The target is a GST N-terminal domain-containing protein from a Clostridia bacterium, and the sequence shown may be just one domain of it. The site spans a loop bearing Lys48 and Gln50, a strand from Asn60 to Met63, and a helix running from acidic Glu67, Glu68 and Asp71 to Lys76. The binder is an antibody Fv. All structures and binding changes here are predictions, and none is measured.

The target sequence: MLKLYGTTACPSCRRVLEFARKHNIEVEEKDISTDEQSVKEVLEIGGKRQVPLLVDESANISMYESEEIIDYLKQKYVKEDSLLD

The starting heavy and light chains: VH: QVQLQESGPGLVKPSETLSLTCTVSGGPIFSNGDSWGWIRQPPGKGLEWIGSIDDSENTYYNPSLKSRVTISVDTSKNQFSLKMNSMTAADTAVYYCARISSMRFLLNPNGQAYWFSYWGQGTLVTVSS VL: QSALTQPPSVSGAPGQRVAISCTGSSAYIGEDNKVHWYQQLPRTAPKLLIYGNNIRRSGVPDRFSGSQSGTSASLVITGLQPEDEADYFCQSTDSSTRRTVFGTGTKVTVL

Co-folded model of the target and the binder:
Amino acid sequence: MLKLYGTTACPSCRRVLEFARKHNIEVEEKDISTDEQSVKEVLEIGGKRQVPLLVDESANISMYESEEIIDYLKQKYVKEDSLLD
Amino acid sequence: QVQLQESGPGLVKPSETLSLTCTVSGGPIFSNGDSWGWIRQPPGKGLEWIGSIDDSENTYYNPSLKSRVTISVDTSKNQFSLKMNSMTAADTAVYYCARISSMRFLLNPNGQAYWFSYWGQGTLVTVSS
Amino acid sequence: QSALTQPPSVSGAPGQRVAISCTGSSAYIGEDNKVHWYQQLPRTAPKLLIYGNNIRRSGVPDRFSGSQSGTSASLVITGLQPEDEADYFCQSTDSSTRRTVFGTGTKVTVL
């Protein structure tokens, strides 16, 4: 399961979400501006109050930075046939 | 987007202190919790990590250089800097500044990977009398 | 001795496959470490190719790939092109000390 921690005011977060939607990558969105539990999770998992944070439990990793997150999603979750359309 | 540019003298006399500055453009230096590093490369040789500074201003240094290196940040100028004392001919190298990115492991949060995502173009520093 | 060791050179004809190894101790290549790879063209700064063992940086051709097994990592270039002639460096960080090391470097020659 993929989780993306972010806010609605975060352009970098939106860039990741647009990439995920374009490639049919399912991502659970967690909004730290409105959800205290999500703030706690970002601090515990990522180590700092920062967004976007991607969490991939199946791969046992978390990472910041929208450019690197997009590279990761492209490498791990974009299939060849999703590029045909 | 992020761009880095080294500045400082190209010539330093033996025993003197090298002072280099890296100017970051494309955003505030700590806006994304980034870390920043210095790497050098003697002519015709490999890459040597000098040290890094994180967004809490903690510093990490190559043990072989630690006694004579200081890395600092000036957020008002969007810059970070390297000072290296007691320069010798062996310190002649191209000096690079770089942005450091990282990922963490969920089952071992003390385990992290760090890599240099963006590099400056480098500046040659020659140590000569 | 460097903590990360690479062959000094490898070569191949255009279209061929070359592999570059990076070996070290479990402090630098292991379960809690990832290996990253850089290309350095003549008189230029290093450029990130692959990070996290096998994640290609945006804009890097898919003929570049990386892997890690045990205390060894590998960069593979398939379909070798003349523009791939460069120096290649691996890099890792010791998780307990935050010490960062680069590999000894490999010159790739396209014949």

Residues are numbered sequentially along each chain, not by an antibody scheme. Each round alters the template, the best design so far, and its substitutions are kept only if it comes out ahead.

## Round 1: Beside the helix

What happens with phenylalanine in place of light-chain Ile55 and lysine in place of light-chain Ser58? The result is a large predicted loss. Isoleucine packs against the target's Asp71 and Tyr72, whereas phenylalanine shifts to Tyr72 and Gln75. Position 58 also loses its backbone hydrogen bond to Asp71. Together, the bulkier side chains may unseat this loop.

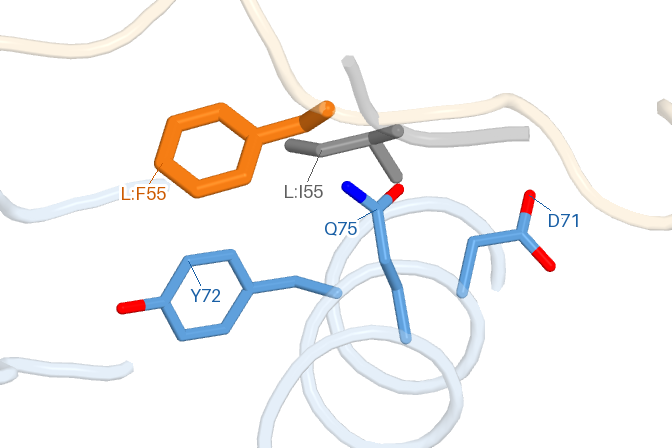
Phenylalanine in place of light-chain Ile55, with the old side chain gray, the new one orange, and the target's Asp71, Tyr72 and Gln75 blue. Throughout, dashed lines are the polar contacts of just the one model drawn; only those that persist from model to model count as bonds in the text.

## Round 2: A glycine and an arginine

How does the design fare with alanine in place of heavy-chain Gly33 and glutamine in place of heavy-chain Arg99? It comes out behind in the prediction. Position 33 trades backbone hydrogen bonds with the target's Lys48 and Gln50 for one with Glu65. Neutral glutamine cannot reproduce arginine's salt bridge to Glu68. Either change could be responsible.

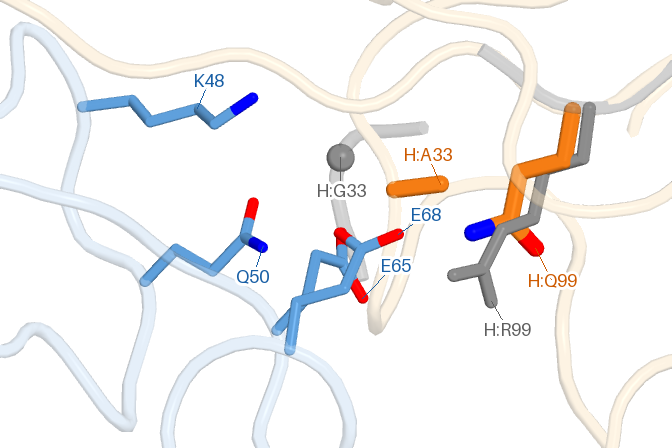
Alanine and glutamine in place of heavy-chain Gly33 and Arg99, with the target's Lys48, Gln50, Glu65 and Glu68.

## Round 3: Two heavy-chain loops

What about three heavy-chain substitutions: asparagine in place of Asp34, leucine in place of Trp36 and lysine in place of Leu107? They are predicted to strengthen binding, and this design becomes the template. Asp34 sits near the target's Glu65, so a neutral amide plausibly relieves repulsion. Position 36 has no stable target contact either way, and lysine keeps leucine's contacts with Asn60.

Heavy-chain Asn32 gains hydrogen bonds to the backbone of the target's Val51 and Pro52, although heavy-chain Arg99 loses its salt bridge. No single substitution can take the credit.

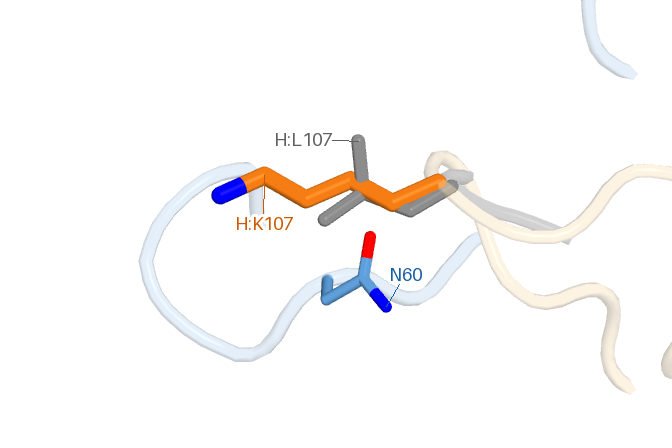
Lysine in place of heavy-chain Leu107, with the target's Asn60.

## Round 4: Across the heavy chain

Suppose the heavy chain has glutamate in place of Gly33, histidine in place of Asp55 and tryptophan in place of Phe105: what then? It is predicted to bind far more weakly. Histidine still hydrogen-bonds to the target's Lys48 but lacks aspartate's salt bridge, and tryptophan gives up phenylalanine's packing on Ile61. Glutamate adds packing against Lys48 and Tyr64, yet its neighbor, heavy-chain Asn32, loses hydrogen bonds to the target backbone.

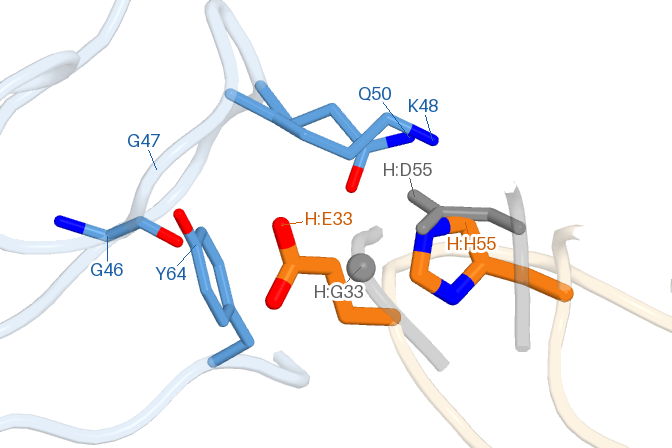
Glutamate and histidine in place of heavy-chain Gly33 and Asp55, with the target's Lys48, Gln50 and Tyr64.

## Round 5: Reversing a charge

What does glutamate in place of light-chain Arg57 do? This single substitution is predicted to weaken binding sharply. Arginine forms a salt bridge with the target's Glu68, while glutamate ends up near the similarly charged Asp71. Attraction probably turns to repulsion on this acidic stretch of helix.

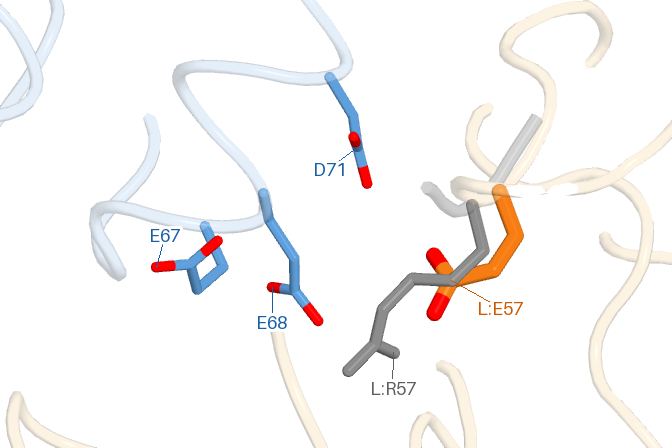
Glutamate in place of light-chain Arg57, with the target's Glu67, Glu68 and Asp71.

## Round 6: The loop and the strand

What follows from glutamate in place of Asp55, arginine in place of Leu106 and serine in place of Lys107, all in the heavy chain? The design falls far behind in the prediction. Glutamate keeps aspartate's charge but loses its salt bridge to the target's Lys48, a reminder that length matters too. Arginine retains much of leucine's packing but loses Glu57, and serine swaps packing on Asn60 for a hydrogen bond. Their separate costs are unknown.

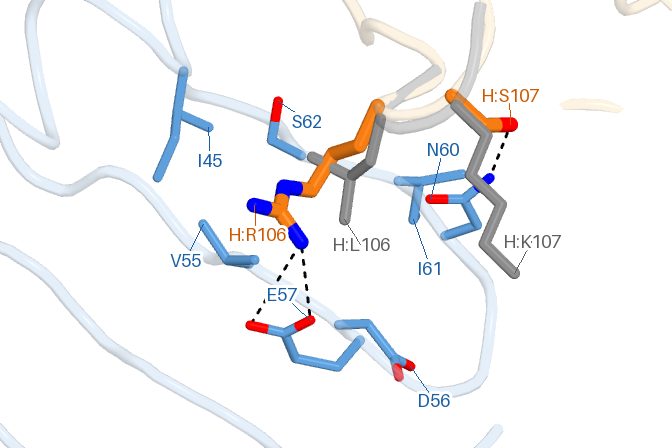
Arginine and serine in place of heavy-chain Leu106 and Lys107, with the target's Val55, Glu57, Asn60 and Ile61.

## Round 7: A ring at position 32

How does tyrosine in place of heavy-chain Asn32 perform? It brings a predicted loss. Asparagine's small amide hydrogen-bonds to the backbone of the target's Val51, Pro52 and Glu65. Tyrosine only packs against Glu65, suggesting that a ring cannot fit where the amide does.

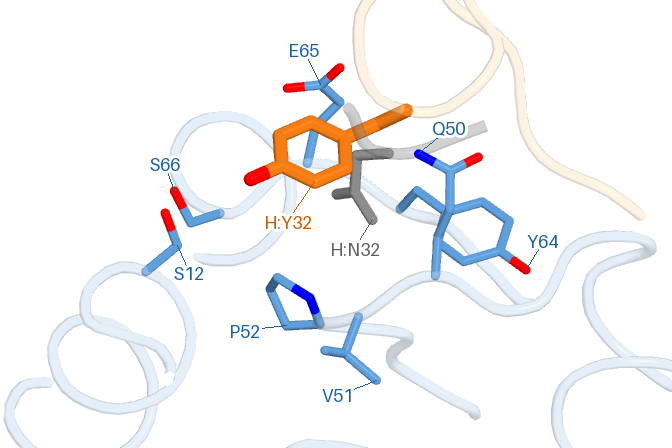
Tyrosine in place of heavy-chain Asn32, with the target's Val51, Pro52 and Glu65.

## Round 8: A flexible chain at position 32

And methionine in place of heavy-chain Asn32? This is also predicted to diminish binding. Methionine packs against the target's Pro52 and Glu65 but makes none of asparagine's hydrogen bonds. The spot seems to need well-placed polar groups more than hydrophobic bulk.

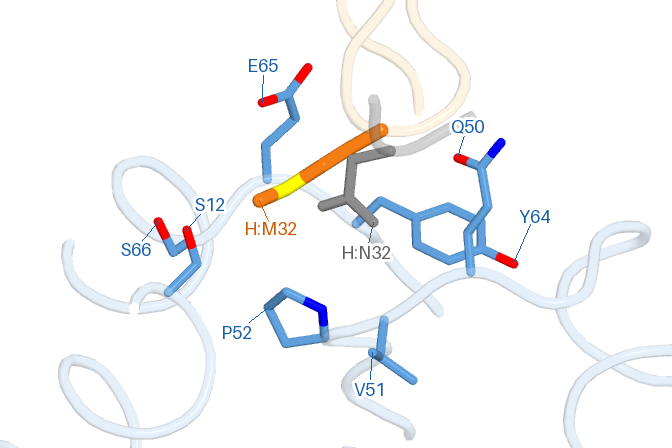
Methionine in place of heavy-chain Asn32, with the target's Val51, Pro52 and Glu65.

## Round 9: Shortening position 106

What is the effect of alanine in place of heavy-chain Leu106? The design is predicted to bind more weakly. Leucine nestles against the target's Val55, Glu57, Asn60 and Ile61, with backbone hydrogen bonds to Asn60. Alanine merely grazes Asn60, so leucine's side chain probably both fills the patch and holds the backbone in position.

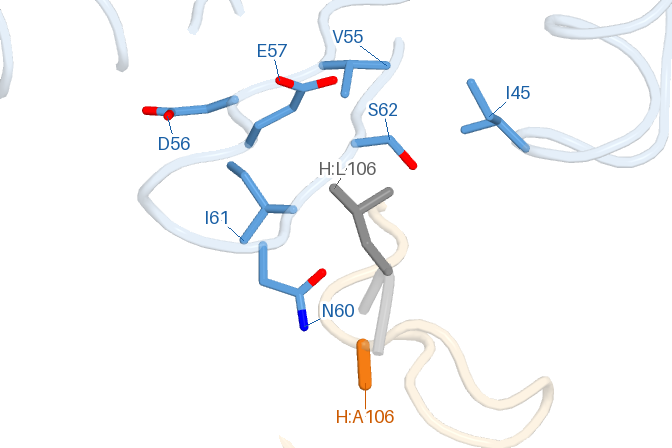
Alanine in place of heavy-chain Leu106, with the target's Val55, Glu57, Asn60 and Ile61.

## Round 10: A glycine and two rings

Where does the heavy chain stand with alanine in place of Gly33 and glutamine in place of both Phe105 and Tyr118? It comes out behind in the prediction. The glutamines give up packing on the target's Ile61 and a hydrogen bond to Glu67, respectively. Alanine touches Tyr64 but loses the backbone bond to Gln50, and heavy-chain Asn32 again sheds hydrogen bonds. All three may contribute.

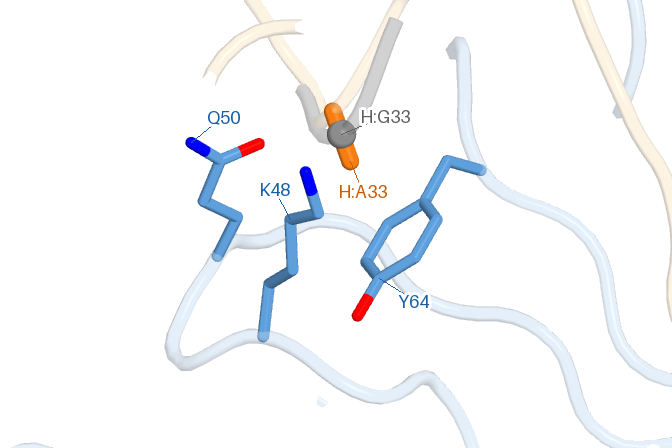
Alanine in place of heavy-chain Gly33, with the target's Lys48, Gln50 and Tyr64.

## Round 11: Branching at position 104

What changes with valine in place of heavy-chain Arg104? Binding is predicted to weaken. Both residues pair their backbone with the target's Ser62, so the direct contacts do not explain it. Elsewhere, heavy-chain Asn32 and Asp55 lose hydrogen bonds to the target's Gln50, which may reflect an indirect effect.

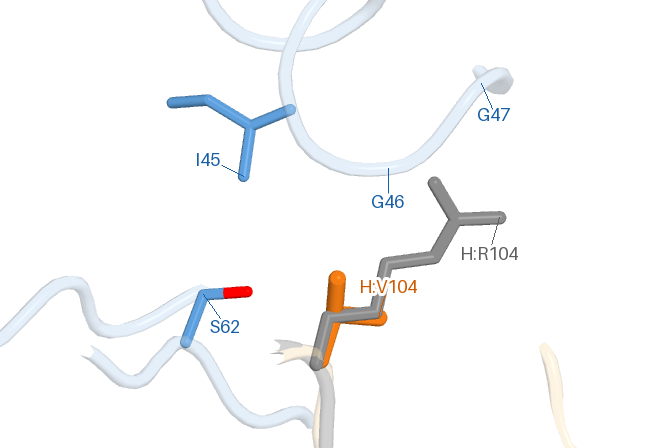
Valine in place of heavy-chain Arg104, with the target's Gly46 and Ser62.

## Round 12: Revisiting position 107

What comes of leucine in place of heavy-chain Lys107 and alanine in place of heavy-chain Ser117? The pair gives a predicted loss. Position 107 keeps its contacts with the target's Asn60, and position 117 still only brushes Glu68, so neither reveals a cause. Lysine's charge may suit this rather acidic target, but no round tests it alone.

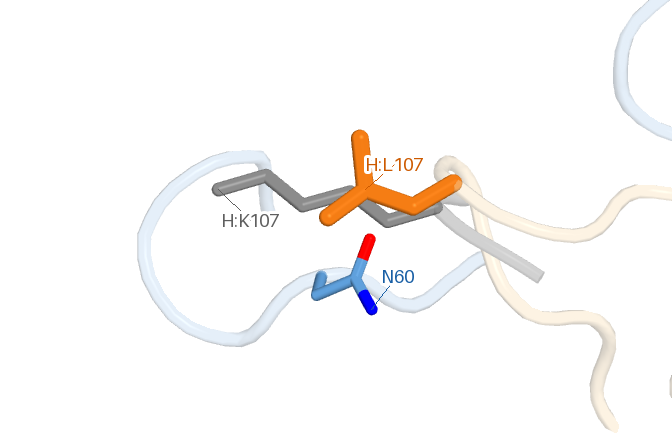
Leucine in place of heavy-chain Lys107, with the target's Asn60.

## Round 13: One substitution in each chain

How about leucine in place of heavy-chain Tyr114 and aspartate in place of light-chain Asn54? This yields a predicted gain, and both enter the template. Asparagine only skims the target's Gln75, whereas aspartate forms a salt bridge with Lys76. Position 114 has no stable target contact before or after, so the new charge pair is the likelier cause, though it is not isolated.

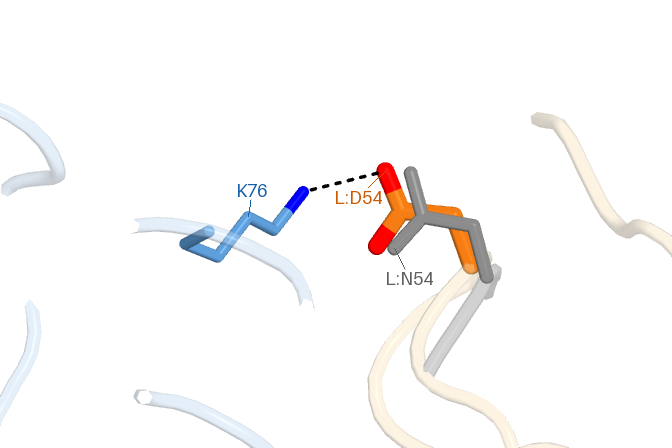
Aspartate in place of light-chain Asn54, with the target's Lys76.

## Round 14: Three contact positions

What results from arginine in place of heavy-chain Asn32, isoleucine in place of heavy-chain Ser101 and threonine in place of light-chain Ile55? Together they are predicted to diminish binding greatly. Arginine keeps a hydrogen bond to the target's Val51 backbone but loses packing on Tyr64 and Glu65. Isoleucine replaces serine's hydrogen bond to Glu68 with nonpolar contact, a poor match for a carboxylate. Threonine stays on Tyr72 but lets go of Asp71 and Lys76.

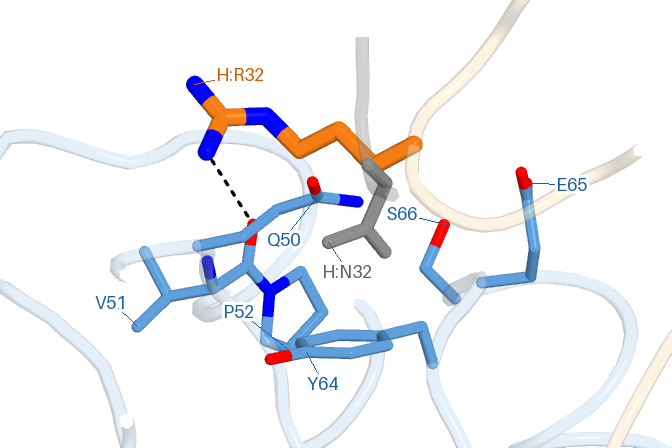
Arginine in place of heavy-chain Asn32, with the target's Val51, Tyr64 and Glu65.

## Round 15: An amide and an indole

What do glutamine in place of heavy-chain Leu106 and tryptophan in place of light-chain Ser58 bring? The design is predicted to bind more weakly. Glutamine gains a hydrogen bond to the target's Ser62 but abandons Val55, Glu57 and Ile61. Tryptophan keeps the backbone bond to Asp71 and adds packing on Lys74. The loss of leucine's packing is the more likely cause.

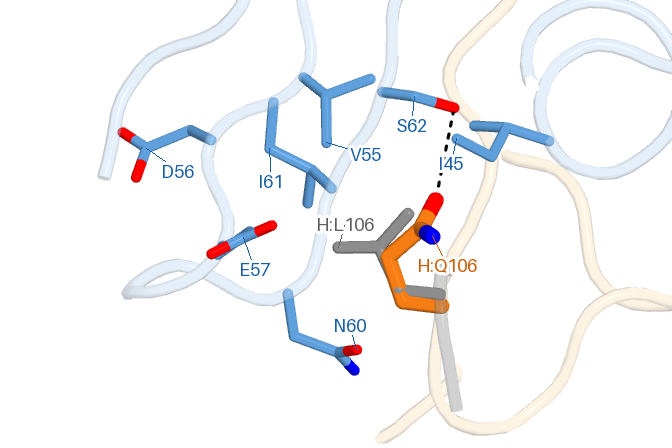
Glutamine in place of heavy-chain Leu106, with the target's Val55, Glu57, Ile61 and Ser62.

## Round 16: Two hydrophobic side chains

What happens with leucine in place of heavy-chain Gly33 and phenylalanine in place of heavy-chain Arg104? A predicted loss follows. Both pack on the target's Tyr64, and leucine also touches Gly46, Lys48 and Gln50. However, glycine's backbone bond to Gln50 and arginine's bond to the Gly46 backbone disappear, as do several contacts of heavy-chain Asn32. The added packing apparently fails to compensate.

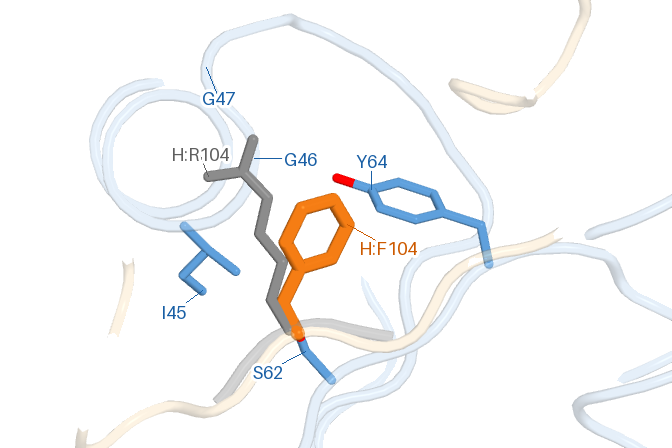
Phenylalanine in place of heavy-chain Arg104, with the target's Gly46, Ser62 and Tyr64.

## Round 17: An acid at position 35

What does aspartate in place of heavy-chain Ser35 do? It is predicted to boost binding and joins the template. Serine has no stable target contact, while aspartate forms a salt bridge with the target's Lys48, probably the source of the gain. Heavy-chain Asn32 also rearranges, trading some contacts for others, including a hydrogen bond to the target's Ser12.

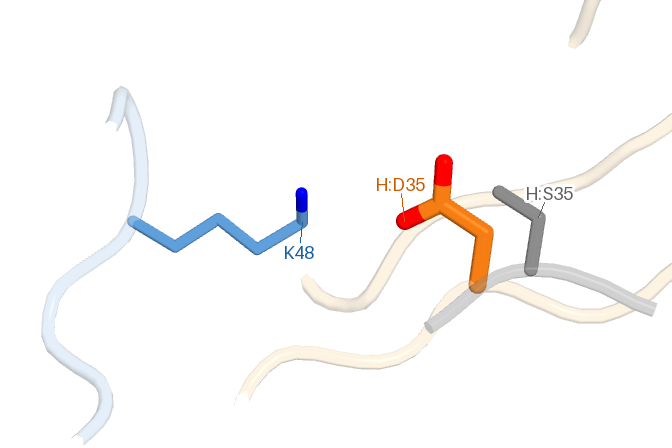
Aspartate in place of heavy-chain Ser35, with the target's Lys48.

## Round 18: Positions 31, 35 and 106

How does the heavy chain fare with glycine in place of Ser31, asparagine in place of Asp35 and valine in place of Leu106? It comes out far behind in the prediction. Neutral asparagine loses the salt bridge to the target's Lys48. Valine still packs on Asn60 and Ile61 but seems too short for Val55 and Glu57. Position 31 makes little contact either way, though glycine could loosen the loop.

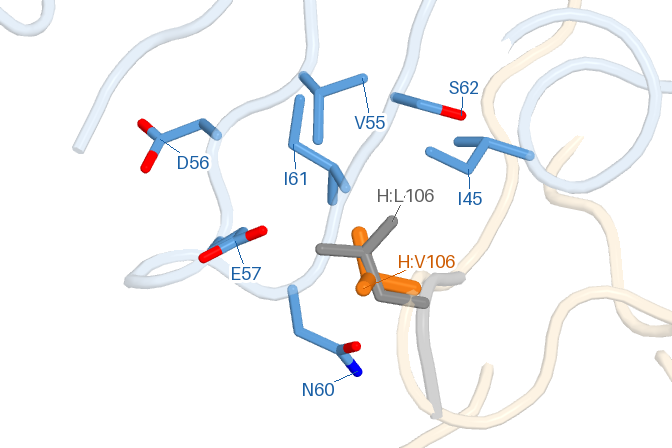
Valine in place of heavy-chain Leu106, with the target's Val55, Glu57, Asn60 and Ile61.

## The resulting design

The best design is that of round 17, predicted to bind far more tightly than the start, with a confidently modelled interface. It carries heavy-chain Asn34, Asp35, Leu36, Lys107 and Leu114, plus light-chain Asp54.

Its sequences: VH: QVQLQESGPGLVKPSETLSLTCTVSGGPIFSNGNDLGWIRQPPGKGLEWIGSIDDSENTYYNPSLKSRVTISVDTSKNQFSLKMNSMTAADTAVYYCARISSMRFLKNPNGQALWFSYWGQGTLVTVSS VL: QSALTQPPSVSGAPGQRVAISCTGSSAYIGEDNKVHWYQQLPRTAPKLLIYGNDIRRSGVPDRFSGSQSGTSASLVITGLQPEDEADYFCQSTDSSTRRTVFGTGTKVTVL

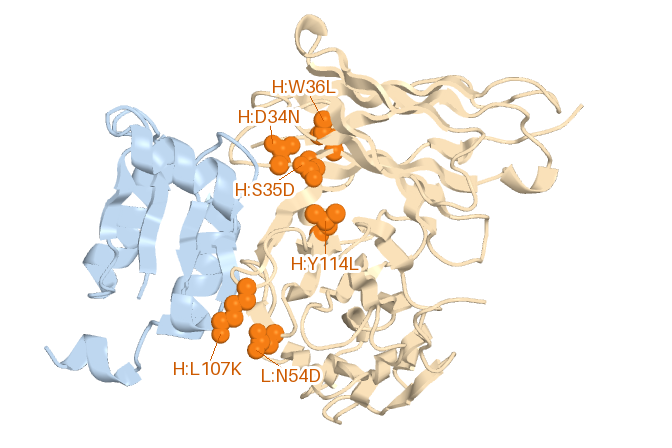
The whole final complex, with the target pale blue, the binder pale orange, and side chains that differ from the start as orange spheres.

## What this target wants

The predictions favor matching charge locally. Aspartates at heavy-chain 35 and light-chain 54 meet the target's Lys48 and Lys76, while arginines at light-chain 57 and heavy-chain 99 face its Glu67, Glu68 and Glu65.

Along the target's strand, they favor backbone pairing supported by heavy-chain Arg104 and Leu106, with leucine filling the patch around Val55 and Ile61. Heavy-chain Asn32 supplies a compact hydrogen-bonding amide. On weaker evidence, from combined substitutions, they also favor heavy-chain Gly33, Asp55, Ser101, Phe105 and Lys107, and light-chain Ile55 against the helix.

They disfavor acids near the target's acidic patch, bulky residues at heavy-chain 32 and 33, shorter or polar replacements for heavy-chain Leu106, and extra packing bought at the cost of well-placed hydrogen bonds.